# Mutating an antibody Fv against HPr

The target is the phosphocarrier protein HPr from Bacillota: MQQFFYTVKDENGLHARPAGLLTQCAKACSSDIRIVKGEKSADAKRLFSVMALGVAVRDEIAFQIEGPDEEADCAKLKSFCEENF

The starting Fv, numbered sequentially along VH and along VL: VH: EVQLLESGGGLVQPGGSLRLSCAASGFTIDSGVMMWVRQAPGKGLEWVSSIYGDGANIFYADTVKGRFTISRDNSKNTLYLQMNSLRAEDTAVYYCARLDDATGELESYWGQGTLVTVSS VL: QSALTQPASVSGSPGQSITISCTGTSSDIGAGYLVSWYQQHPGKAPKLMIYDDSSRASGVSNRFSGSKSGNTASLTISGLQAEDEADYYCSSLDINSEFVFGTGTKVTVL

All structures and outcomes here come from computational prediction, and none was measured in the lab.

1. VL A31S/I95L is predicted to be helpful and becomes the working design. VL A31 only grazes HPr Q24, whereas the serine hydrogen-bonds to HPr R17 through its backbone. VL L95, like the isoleucine, stays peripheral. VL L34 now lies against HPr G20, Q24 and L47, while a few contacts elsewhere lapse. The benefit may come from a reseated CDR-L1, though neither mutation is isolated.

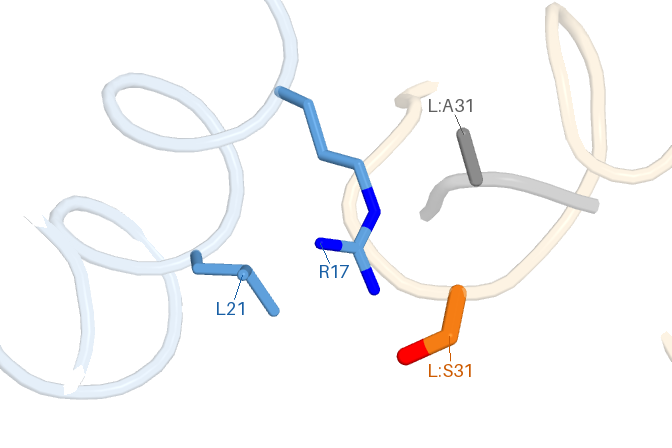
VL A31S near HPr R17 and L21, with the old binder overlaid on the new pose, the old side chain gray, the new one orange and target residues blue. Dashes in these pictures mark polar contacts in a single prediction; the text follows the consensus of the predictions, so the two can differ.

2. VH G32F/L99T/D101Y is predicted to be harmful. VH D101 nestles against HPr R46 and F48 and hydrogen-bonds to the L47–S49 backbone and the S49 side chain. Tyrosine keeps none of this, probably because a bulky ring cannot replace a compact carboxylate accepting bonds from backbone amides. VH T99 still meets HPr F48, VH F32 finds no stable partner, and VH D54 loses its salt bridge to HPr K40.

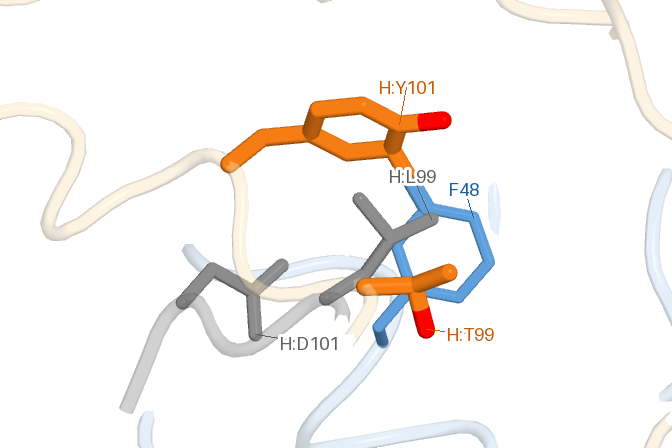
VH D101Y and L99T beside HPr F48, with the old binder overlaid on the new pose.

3. The prediction for VH G32D with VL L93I/F99Y is also harmful. VL I93 adds HPr F48 and M51 to its contact with A16, VL Y99 stays against F48, and VH D32 hardly reaches the target. However, VH D101 and G104 lose bonds to HPr S49 and R46, respectively, and VL L34 leaves HPr L47. Extra hydrophobic contact evidently does not guarantee an improvement.

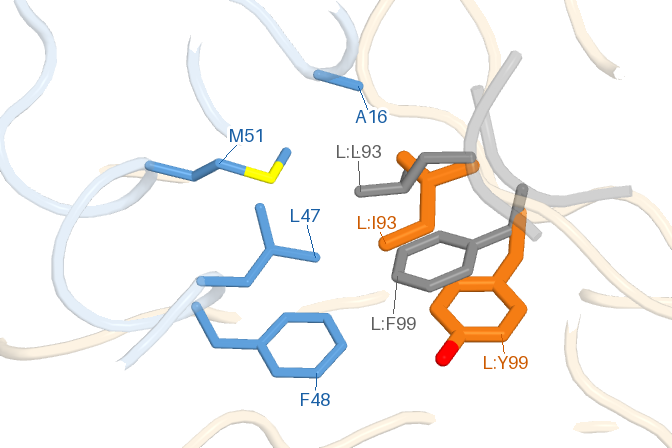
VL L93I and F99Y with HPr A16, L47, F48 and M51.

4. VH Y52R/A102G with VL L34G is predicted to be very harmful, leaving no reliable model of the complex. In the working design, VH Y52 covers HPr M51 and A52, VL L34 covers G20, Q24 and L47, and VH A102 brushes S49. Putting a charge on a nonpolar patch while deleting the leucine side chain plausibly weakens both sides of the interface.

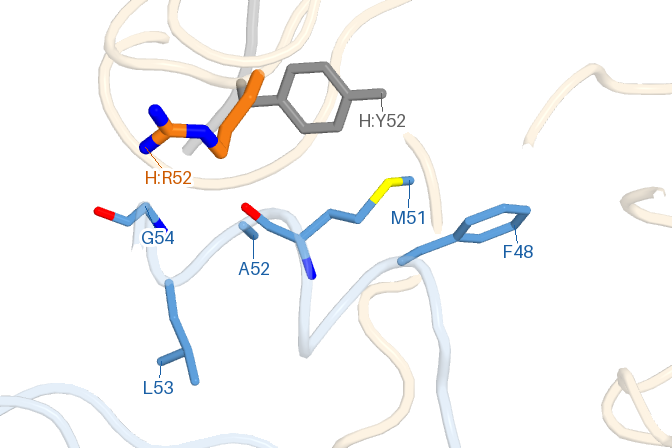
VH Y52R with HPr F48 and M51 through G54.

5. VH G53M with VL S31E/D94Y is predicted to be harmless but no better, so it is not kept. VH M53 reaches HPr F48 and S49, where glycine only skimmed A52. VL E31 retains the backbone bond to HPr R17 and adds a salt bridge to it and contact with L21. VL position 94 remains marginal. The contacts lost in candidate 3 disappear here too, perhaps cancelling these gains.

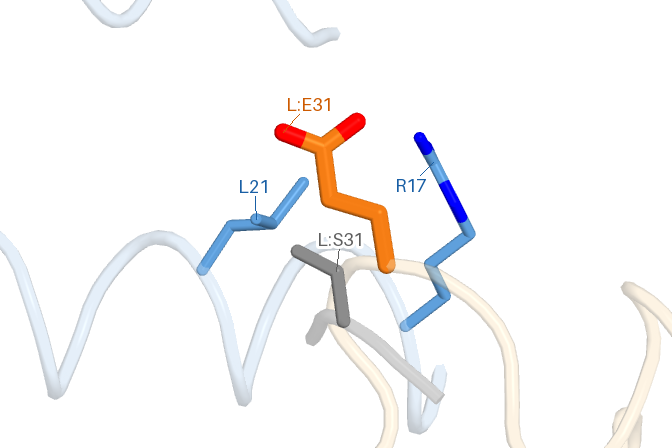
VL S31E beside HPr R17 and L21.

6. A very harmful prediction follows for VH G53A/D101G with VL G32S. Glycine at VH 101 reduces the aspartate's network to a backbone bond with HPr S49. The pose shifts, breaking the VH D54 bridge to HPr K40 and the VL S31 bond to R17, although VL D52 picks up R46. The other mutated positions make little contact before or after, making the missing carboxylate the likeliest cause.

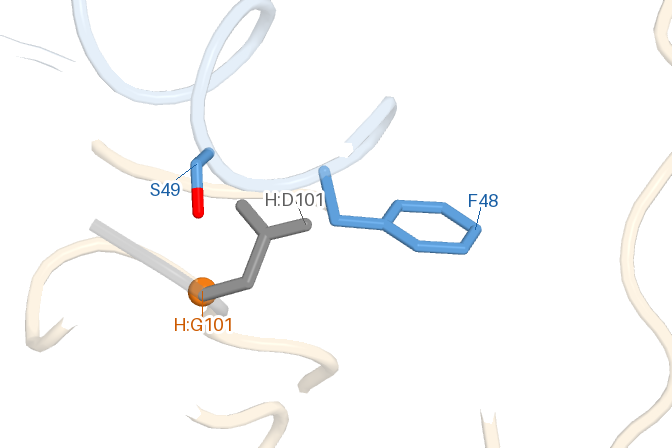
VH D101G near HPr F48 and S49, with the old binder overlaid on the new pose.

7. VH L106R with VL Y33W/F99L is predicted to be very harmful as well. VH R106 still touches HPr F48, but brings a charge to an aromatic ring that leucine served well. VL W33 largely gives up the tyrosine's packing against HPr R17, and VL L99 loses F48. VH D101 also slips off F48 and the bridge to HPr K40 breaks, so the damage is hard to assign.

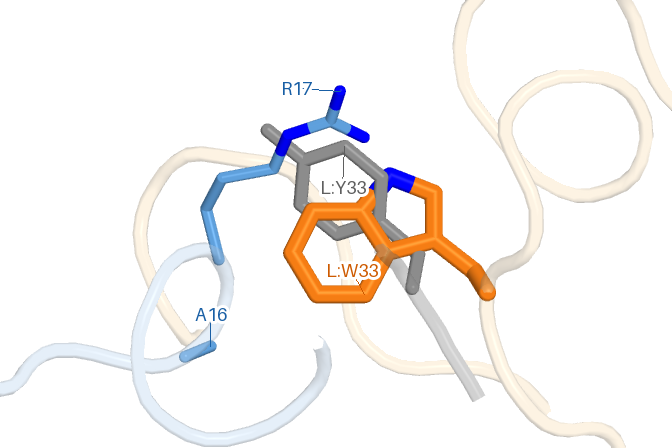
VL Y33W near HPr A16 and R17.

8. VH A102E with VL D28N/D94S comes out as harmful in the prediction. VH E102 hydrogen-bonds to HPr S49, which alanine only brushed, while both VL positions remain on the sidelines. VL L95 gains HPr R17 and VL L34 loses G20. These small contact changes do not explain the result.

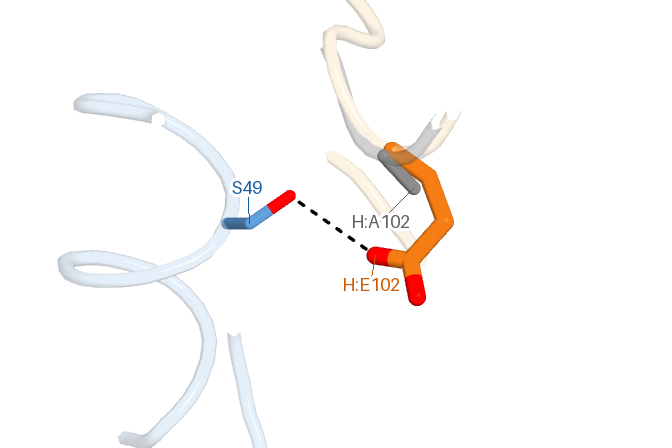
VH A102E beside HPr S49.

9. VH D54R/D101S is predicted to be very harmful, and no dependable pose emerges. Arginine would put a positive charge opposite HPr K40, the former salt-bridge partner of VH D54. Serine is shorter than aspartate and uncharged, so it is unlikely to sustain the bonds to HPr L47–S49. Either loss could be responsible.

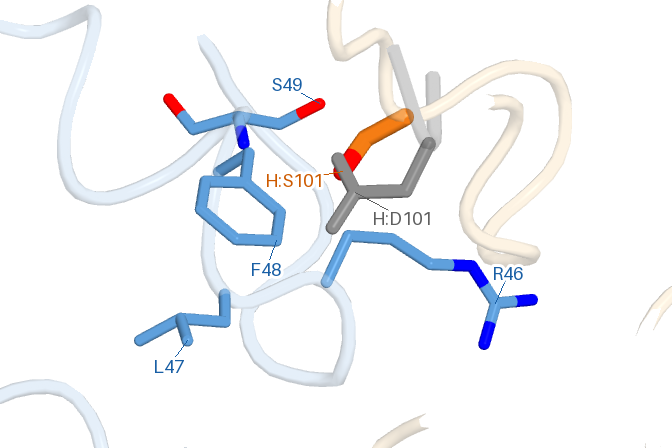
VH D101S with HPr R46 through S49, the variant overlaid on the earlier design's pose.

10. With VH D101G and VL Y33R/L34F, the prediction is again very harmful and the binding mode uncertain. Besides removing the VH carboxylate, this candidate places arginine where VL Y33 rested against HPr R17, inviting repulsion. Phenylalanine may also crowd the surface at HPr G20, Q24 and L47 that accommodated VL L34.

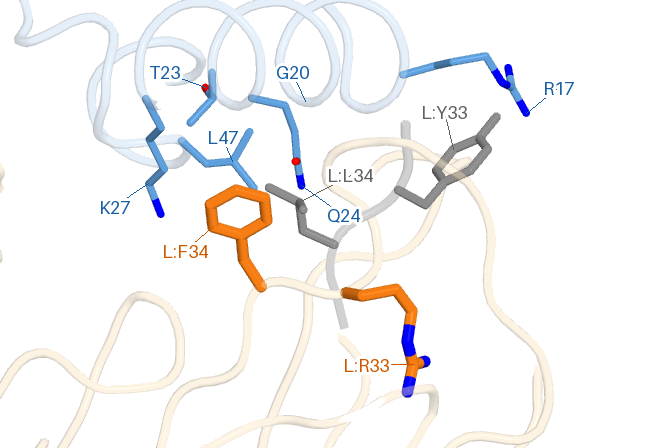
VL L34F and Y33R with HPr R17, G20, Q24, K27 and L47.

11. VH A56T with VL L34D/L95I is predicted to be helpful and becomes the working design, restoring the original isoleucine at VL 95. VL D34 trades the leucine's packing for a salt bridge to HPr K27, which VL D52 relinquishes. VL S31 switches its backbone bond from HPr R17 to Q24, and VL Y33 exchanges packing against R17 for a bond to the A16 backbone. VH Y52 regains HPr F48, while VH T56 and VL I95 touch the target only lightly. A better polar fit along CDR-L1 is a reasonable explanation.

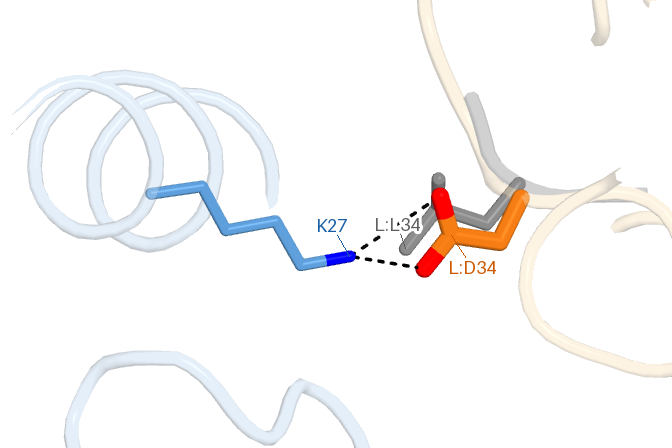
VL L34D beside HPr K27, with the old binder overlaid on the new pose.

12. VH G53P/L99Y with VL S97N is predicted to be very harmful. VH P53 settles more closely on HPr A52, and VH Y99 keeps the contact with F48. But VL N97 merely rests against HPr A16, where serine bonded to the backbone, and VL Y33 loses its bond to the R17 backbone. Those losses may matter, as may strain from the proline or the larger ring.

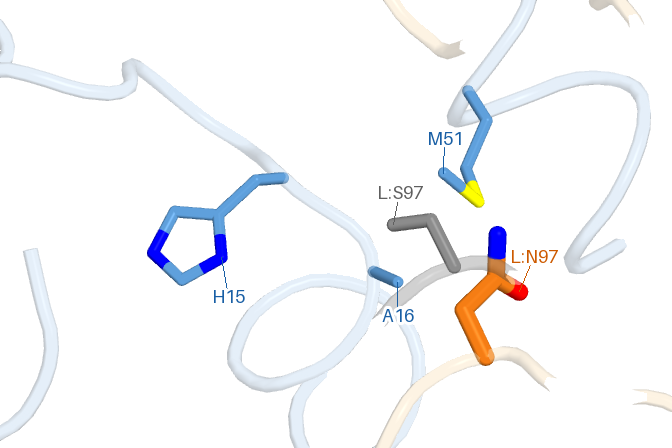
VL S97N with HPr H15, A16 and M51.

13. The modelled effect of VH L99A with VL G32S/D34T is harmful. Alanine scarcely reaches HPr F48, which the leucine packed against. VL S32 loses the glycine's backbone bond to HPr Q24, and neutral VL T34 cannot keep the K27 salt bridge. VL Y33 moves toward HPr Q24, abandoning its bonds to A16 and R17. Each mutation removes an interaction, so all may contribute.

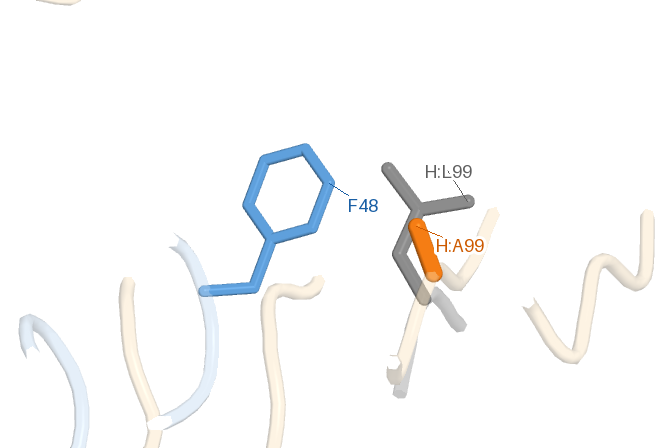
VH L99A beside HPr F48.

14. VH T56S with VL Y33K/L93I is likewise predicted to be harmful. VL Y33 lays its ring against HPr A16 and L47 and bonds to the A16 and R17 backbone. Lysine does neither, and only grazes the like-charged HPr K27. VL I93 keeps HPr L47 but exchanges A16 and M51 for F48, and VH S56 changes little. Losing the tyrosine seems the main cost.

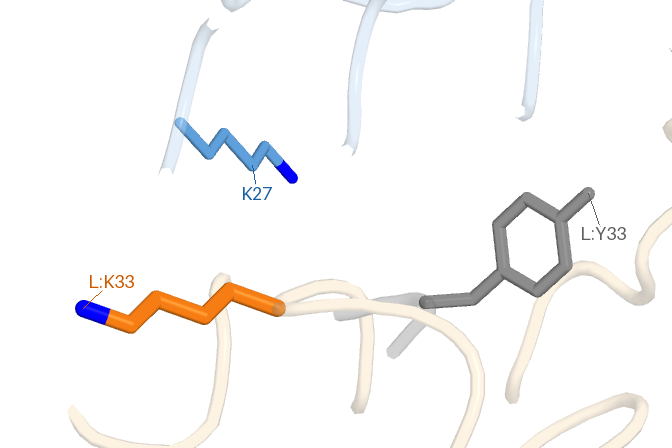
VL Y33K near HPr K27, with the old binder overlaid on the new pose.

15. VH A102S with VL D94S/F99I is predicted to be helpful and is carried forward as the working design. VH S102 keeps the alanine's backbone bond to HPr S49, VL S94 remains at the fringe of A16, and VH T56 closes onto G54. VL I99 actually gives up the phenylalanine's contact with HPr F48, so that contact appears dispensable here. The contacts offer no clear reason for the gain.

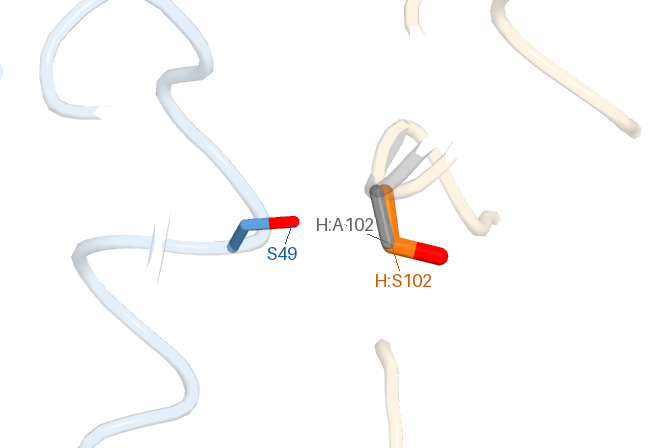
VH A102S beside HPr S49.

16. VH N57R with VL S31G is predicted to be harmless, with no net gain, and is not kept. Arginine preserves the asparagine's bond to the HPr M51 backbone, adds bonds to the N12, L14 and V55 backbone, and lies along L14, H15 and M51. VL G31 retains the backbone bond to HPr Q24, while VH T56 loses its packing against G54. The cost of ordering and desolvating a long charged side chain may offset its new bonds.

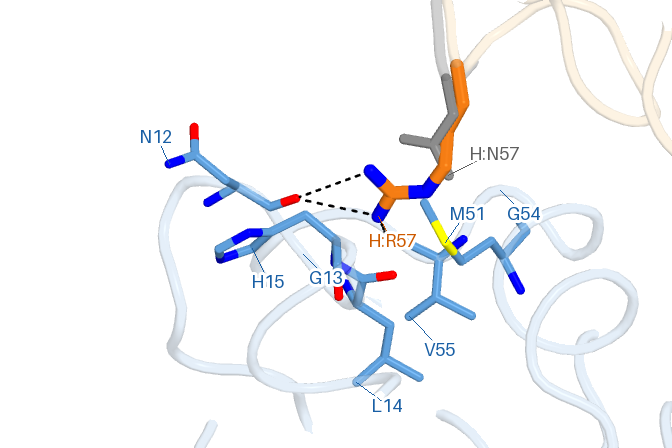
VH N57R with HPr N12 through H15, M51, G54 and V55.

The best design is candidate 15, which carries VH A56T/A102S and VL A31S/L34D/D94S/F99I. It has a confidently modelled interface and is predicted to be a large improvement over the start: VH: EVQLLESGGGLVQPGGSLRLSCAASGFTIDSGVMMWVRQAPGKGLEWVSSIYGDGTNIFYADTVKGRFTISRDNSKNTLYLQMNSLRAEDTAVYYCARLDDSTGELESYWGQGTLVTVSS VL: QSALTQPASVSGSPGQSITISCTGTSSDIGSGYDVSWYQQHPGKAPKLMIYDDSSRASGVSNRFSGSKSGNTASLTISGLQAEDEADYYCSSLSINSEIVFGTGTKVTVL

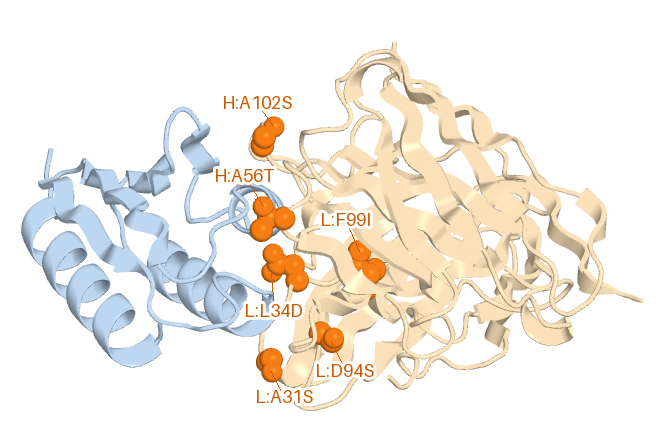
The final complex, with HPr pale blue, the Fv pale orange and side chains that differ from the start as orange spheres.

The predictions favor a hydrophobic cradle for HPr F48 and M51, built from VH V33, Y52, F59, L99 and L106. Beside it, they favor aspartate at VH 101, bonding to HPr L47–S49 and pairing with R46. Every candidate that replaces VH D101 or L99 fares worse, though always alongside other mutations.

Around this core, the favored designs meet HPr's basic residues with acids: VH D54 for K37 and K40, VL D34 for K27, and VL D52 for R46. They also bond to exposed HPr backbone, using VL Y33 at A16 and R17, VL S97 at A16, and VH N57 at M51, while VL L93 covers A16 and L47. Small residues serve well at VL 31 and VH 102.

The predictions argue against positive charge at VH 52, 54 or 106 or at VL 33, and against disturbing the backbone bonds for the sake of extra packing. Additional contacts alone do not make a design better against this target.